User: The target is a putative phage associated protein from Pseudomonadota: MIDGQPITLGGREFVAPPVPFSCMRRFADVFEGRATPTVEVMADIVFAALKRNYPDLDQKVFEDECLDVGNLNLAFRAVMQASSAREAAPSGEA
The starting antibody Fv, numbered sequentially along each chain, is: VH: EVQLVESGGGLVQPGGSLRLSCAASGFTISSYSIHWVRQAPGKGLEWIGEINAQDNYRNVHEKFKDRFTISVDKAKNSAYLQMNSLRAEDTAVYYCTREGEGLFLKFALDVWGQGTLVTVSS VL: DIQLTQSPSSLSASVGDRVTITCRASESFLGIIKHFIQWYQQKPGKAPKLLIYAASSLQSGVPSRFSGSGSGTDFTLTISSLQPEDFATYYCQQLLFGGTFGQGTKLEIK
All structures and binding outcomes here are computed, not measured.

Heavy D55, in CDR-H2, rests against the target's T8 and L74. Is the D55Y mutant's predicted binding stronger or weaker?

Expert: Stronger, so it becomes the best design so far. The tyrosine keeps L74, reaches the target's G70 and N71, and hydrogen-bonds to D68. A ring with a polar tip probably suits this partly greasy surface better than a short acid.

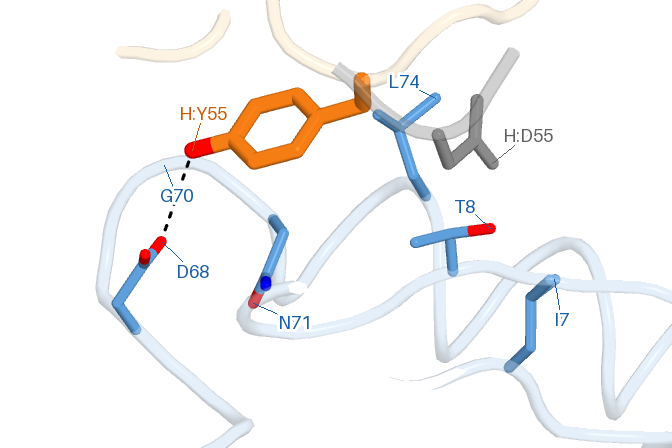
Heavy D55Y near target T8, D68, G70, N71 and L74, with the old side chain gray, the new one orange and target residues blue. Each close-up shows one of several predicted models, with close polar atoms joined by dashes; the discussion ignores those that don't recur across predictions.

User: Light F97, in CDR-L3, lies against the target's Q81 and S84. What does F97Q do to complex formation?

Expert: It is predicted to leave it about the same, and is not kept. Glutamine only skims that stretch of the target, which suggests the ring contributes little there.

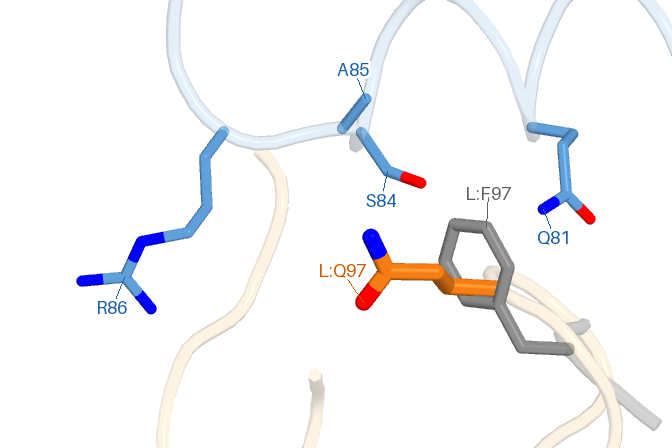
Light F97Q beside target Q81, S84, A85 and R86.

User: Heavy F107, in CDR-H3, touches the target's N73, F76 and R77, while light L30, in CDR-L1, grazes M24, F31 and E32. Does heavy F107L with light L30V improve binding, or is it a liability?

Expert: It's a predicted liability. L107 holds N73 and R77 but loses F76, and V30 makes no lasting contact. Both side chains shrink, and either could be responsible.

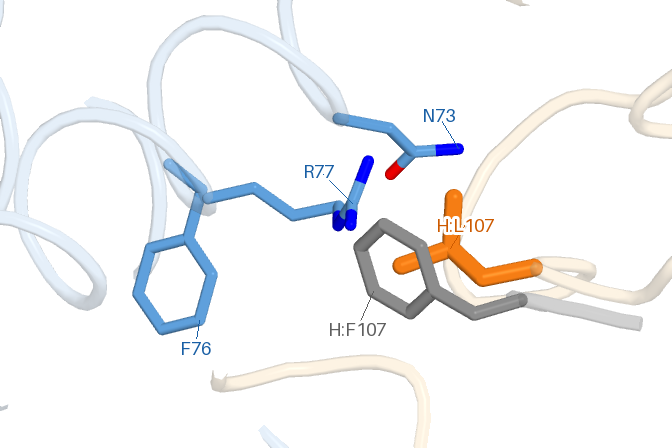
Heavy F107L with target N73, F76 and R77.

User: Light L95, in CDR-L3, only brushes the target's R77. If we introduce light L95H and replace the heavy F107 ring through F107G, should we expect improvement?

Expert: No, expect a large decline. H95 leans on R77, but G107 hardly reaches the target and the antibody sits differently. Removing the ring plausibly leaves a hollow, though the histidine may also hurt.

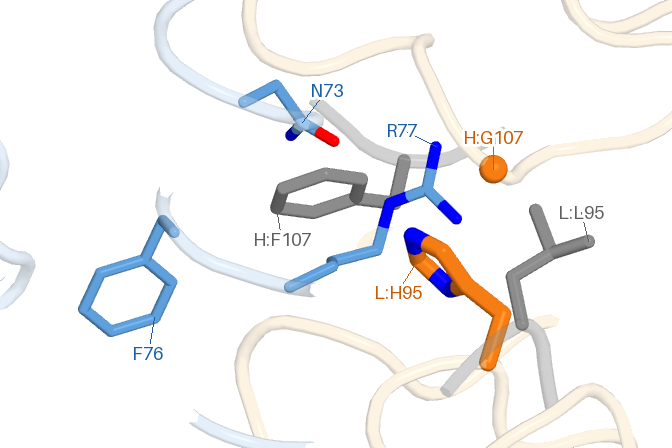
Heavy F107G and light L95H with target N73, F76 and R77.

User: Heavy L103, in CDR-H3, grazes the target's N73, and light F29, in CDR-L1, touches S84. Does heavy L103G with light F29N disrupt association?

Expert: No, the prediction is that association is promoted, and both mutations carry forward. The backbone of G103 hydrogen-bonds to N73, while N29 has no regular partner. The antibody resettles, with heavy Y55 pairing backbone to backbone with the target's T8 and heavy Y57 meeting Q5 and L74. Shedding bulk may ease this fit, but neither mutation can be credited alone.

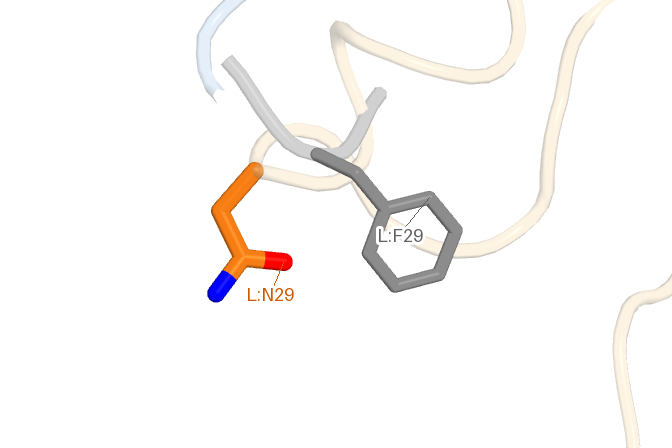
Light F29N, with the old binder laid onto the new pose and no target residue near enough to draw.

User: Neither light N29 nor light L30 now holds on to the target. Is it true that light N29R with L30W leaves binding unaffected?

Expert: No, predicted binding rises, and this becomes the best design so far. W30 nestles against the target's M24, F31 and M80, whereas R29 just skims F31 and E32. The broad tryptophan ring covering a hydrophobic patch is the likelier cause, although the two change together.

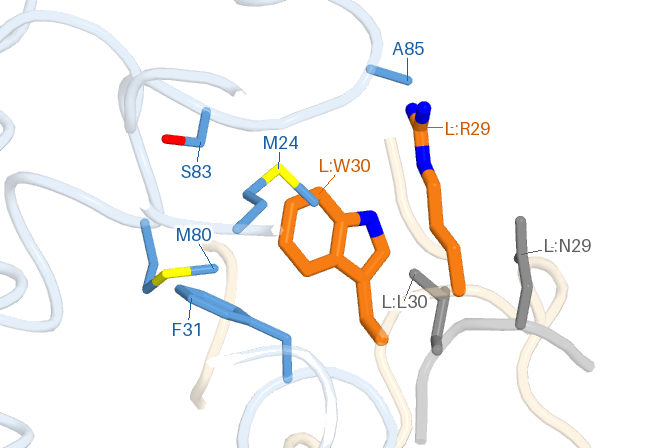
Light L30W and N29R near target M24, F31 and M80.

User: Heavy Y57, in CDR-H2, covers the target's Q5, I7, L74 and A78. Light I32, in CDR-L1, touches V30, F31 and F76. With heavy Y57V and light I32V, is binding stronger or weaker?

Expert: Much weaker, by prediction. V57 loses hold of the target, and neighboring heavy R58 and N59 lose their hydrogen bonds to Q5 and Q81. V32 keeps its backbone bond to F31, but its side chain meets M80 instead. Lost hydrophobic coverage at either site could explain it.

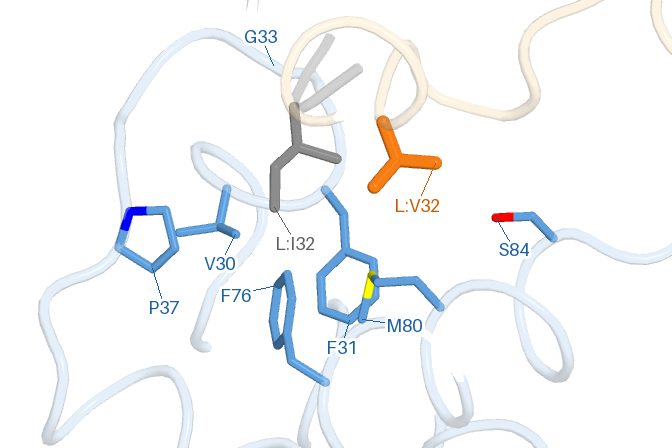
Light I32V among target V30, F31, F76 and M80.

User: Heavy G103 bonds to the target's N73, and heavy Y57 still spans Q5, I7, L74 and A78. What do heavy Y57F and G103D together do to complex formation?

Expert: They are predicted to leave it essentially unchanged, and neither is kept. F57 retains Q5, L74 and A78, while D103 only brushes N73. Unless the effects cancel, the hydroxyl at 57 and the bond from 103 both seem dispensable.

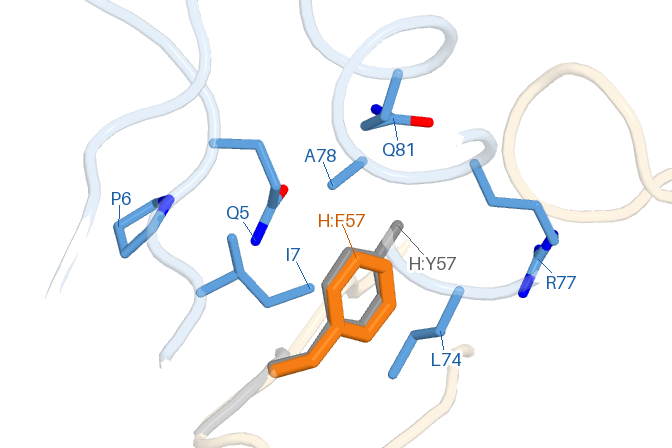
Heavy Y57F with target Q5, I7, L74 and A78.

User: Heavy Y55 now contacts the target's I7, T8, N71 and L74, with a backbone bond to T8. Is Y55L an improvement or a liability?

Expert: A severe liability in the predictions. Leucine keeps the backbone bond and most contacts, but no longer lies against T8. Nearby, heavy Y57 loses I7 and A78, and heavy R58 loses its bond to Q5. Tyrosine may help seat the whole loop, so hydrophobicity alone seems insufficient.

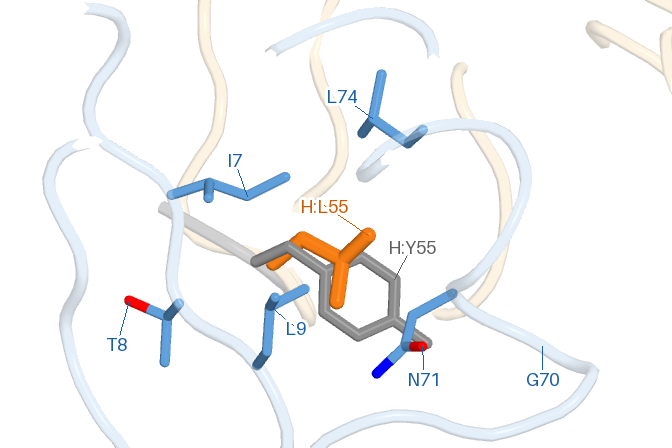
Heavy Y55L with target I7, T8, N71 and L74.

User: Heavy K106, in CDR-H3, makes only glancing contact with the target's N73. Should we expect K106N to improve the binder?

Expert: No, expect no meaningful change, so lysine stays. Asparagine is just as loosely engaged with N73, suggesting the positive charge matters little.

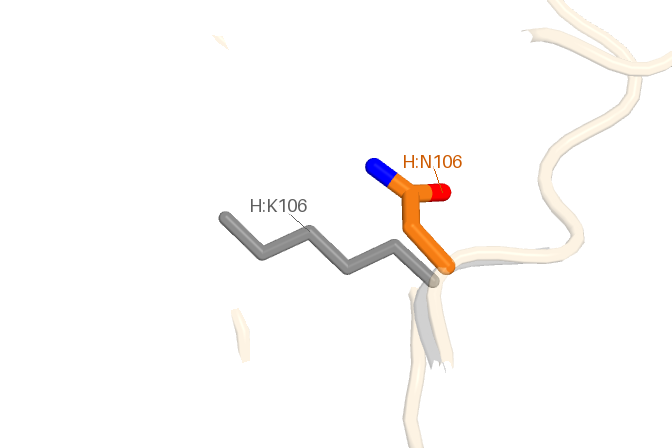
Heavy K106N, with no target residue close enough to draw.

User: Back at heavy Y57, over the target's Q5, I7, L74 and A78, does Y57N alone disrupt association?

Expert: Yes, it is predicted to be badly disrupted. Asparagine keeps L74 and hydrogen-bonds to the backbone of T8, but the antibody moves and heavy Y55 loses its own T8 bond. This single mutation shows that position 57 matters, probably because a small polar group cannot replace the ring's coverage.

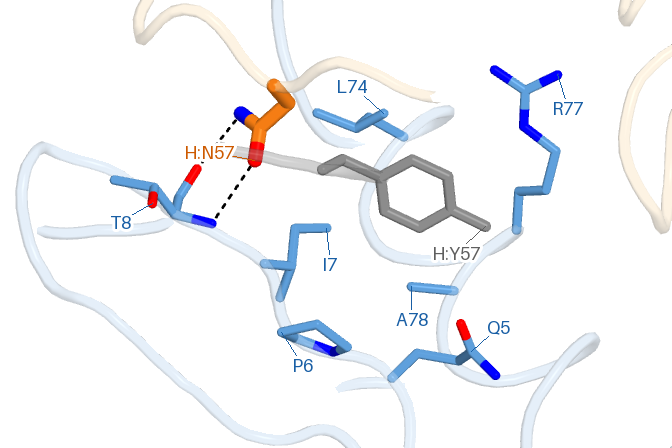
Heavy Y57N near target Q5, I7, T8, L74 and A78.

User: Heavy L105, in CDR-H3, touches the target's P37 and bonds through its backbone to N73, while heavy Y55 lies along I7, T8, N71 and L74. Does combining heavy L105W with Y55L leave binding unaffected?

Expert: No, predicted binding drops sharply. W105 spreads over T36, P37, M42 and F76 but loses the N73 bond, and L55 again gives up side-chain contact with T8. Y55L is very damaging alone, so we learn only that tryptophan does not rescue it.

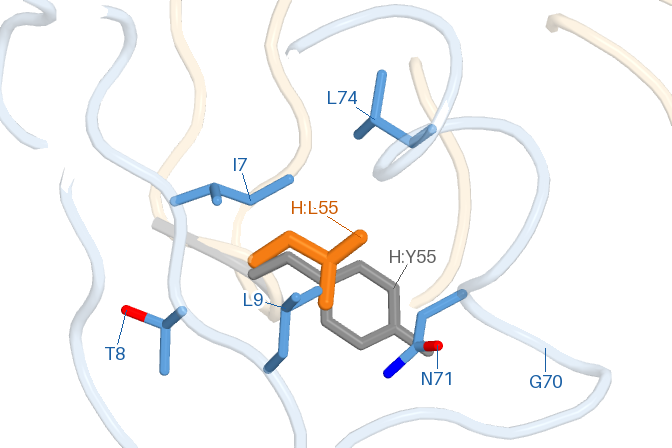
Heavy Y55L with target I7, T8, N71 and L74.

User: Light H35, in CDR-L1, sits against the target's T36 and P37. If light H35L accompanies heavy Y57D, which replaces the ring over I7 and L74, is binding stronger or weaker?

Expert: The modelled binding is far weaker. L35 keeps only P37. D57 hydrogen-bonds to the target's N71 and the backbone of G10, but the antibody is displaced and heavy Y55 loses its T8 bond. The resemblance to Y57N points toward position 57, without clearing H35L.

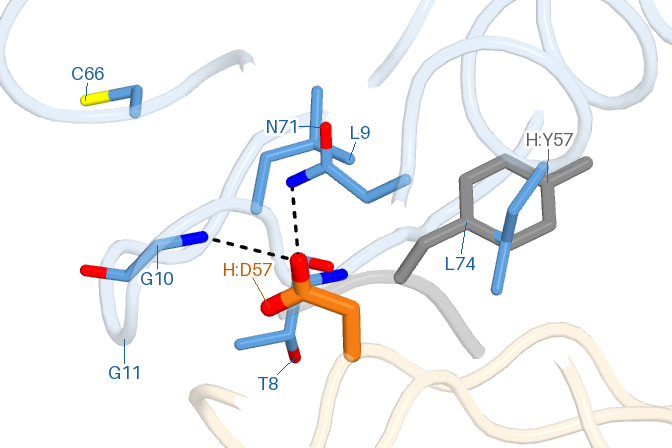
Heavy Y57D near target T8, L9, G10, N71 and L74, with the old binder laid onto the new pose.

User: Light K34, in CDR-L1, hydrogen-bonds to the backbone of the target's G33. How does light K34E, together with heavy Y57K at that same I7 and L74 patch, affect complex formation?

Expert: It is predicted to be strongly disfavored. E34 loses the G33 bond. K57 reaches L74 and A78 and bonds to Q81, but brings a positive charge near the target's R77. Repulsion, the missing ring and the lost bond could each contribute.

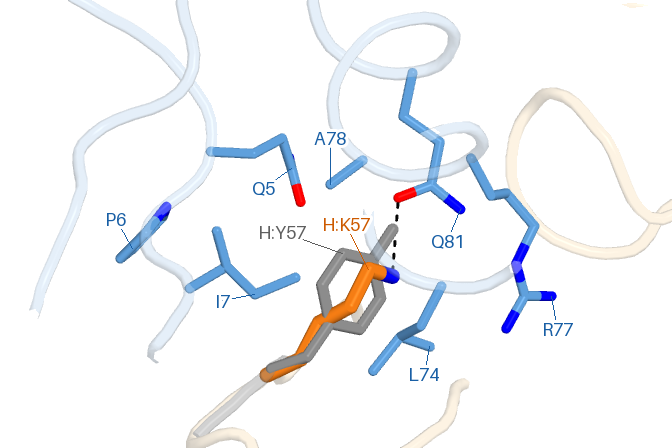
Heavy Y57K near target L74, R77, A78 and Q81.

User: Heavy G103 has its backbone bond to the target's N73, and light R29 skims F31 and E32. Does heavy G103L with light R29Y improve binding, or is it a liability?

Expert: It's a liability, as modelled. L103 keeps the N73 bond and Y29 touches S84, but the antibody repositions, costing heavy Y55 its T8 bond and heavy Y57 its contacts with Q5 and I7. This roughly reverses L103G with F29N, suggesting that bulky hydrophobic groups at one or both sites favor a poorer fit.

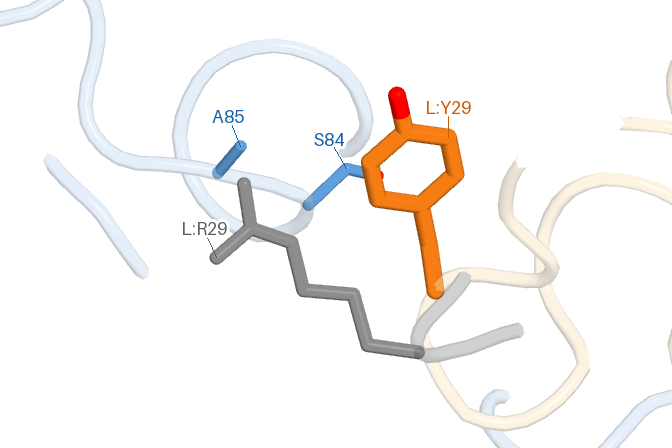
Light R29Y near target S84 and A85, with the old binder laid onto the new pose.

User: Which design comes out best, and what does this target want from a binder?

Expert: The best carries heavy D55Y and L103G with light F29R and L30W. It is predicted to bind far better than the start, with a confidently modelled interface: VH: EVQLVESGGGLVQPGGSLRLSCAASGFTISSYSIHWVRQAPGKGLEWIGEINAQYNYRNVHEKFKDRFTISVDKAKNSAYLQMNSLRAEDTAVYYCTREGEGGFLKFALDVWGQGTLVTVSS VL: DIQLTQSPSSLSASVGDRVTITCRASESRWGIIKHFIQWYQQKPGKAPKLLIYAASSLQSGVPSRFSGSGSGTDFTLTISSLQPEDFATYYCQQLLFGGTFGQGTKLEIK

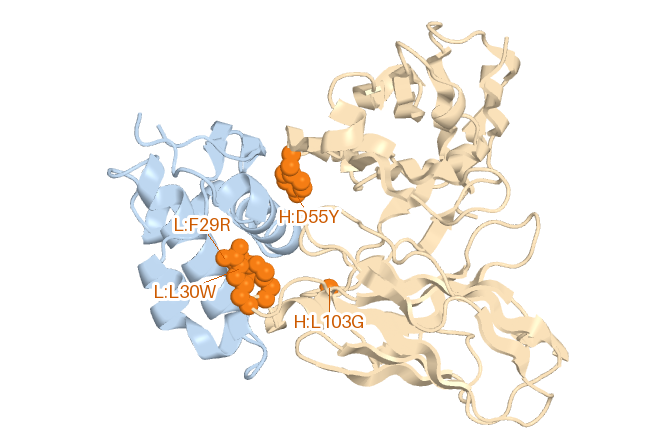
The final complex, with the target pale blue, the binder pale orange and side chains that differ from the start as orange spheres.

The predictions favor aromatic rings over the target's hydrophobic patches: tyrosine at heavy 55 and tyrosine or probably phenylalanine at heavy 57, around I7 and L74, and tryptophan at light 30, against M24, F31 and M80. Paired mutations also support keeping heavy F107 and light I32, with glycine at heavy 103 alongside a polar residue at light 29.

Heavy E50 and E99 form salt bridges with the target's R77, and heavy F104 covers P37, V39 and M42, though these positions go untested. Heavy 106 and light 97 appear more tolerant.

The predictions argue against leucine at heavy 55, against small or charged replacements at heavy 57, and against trading ring coverage for new hydrogen bonds that pull CDR-H2 away from the target's Q5 to T8 strand.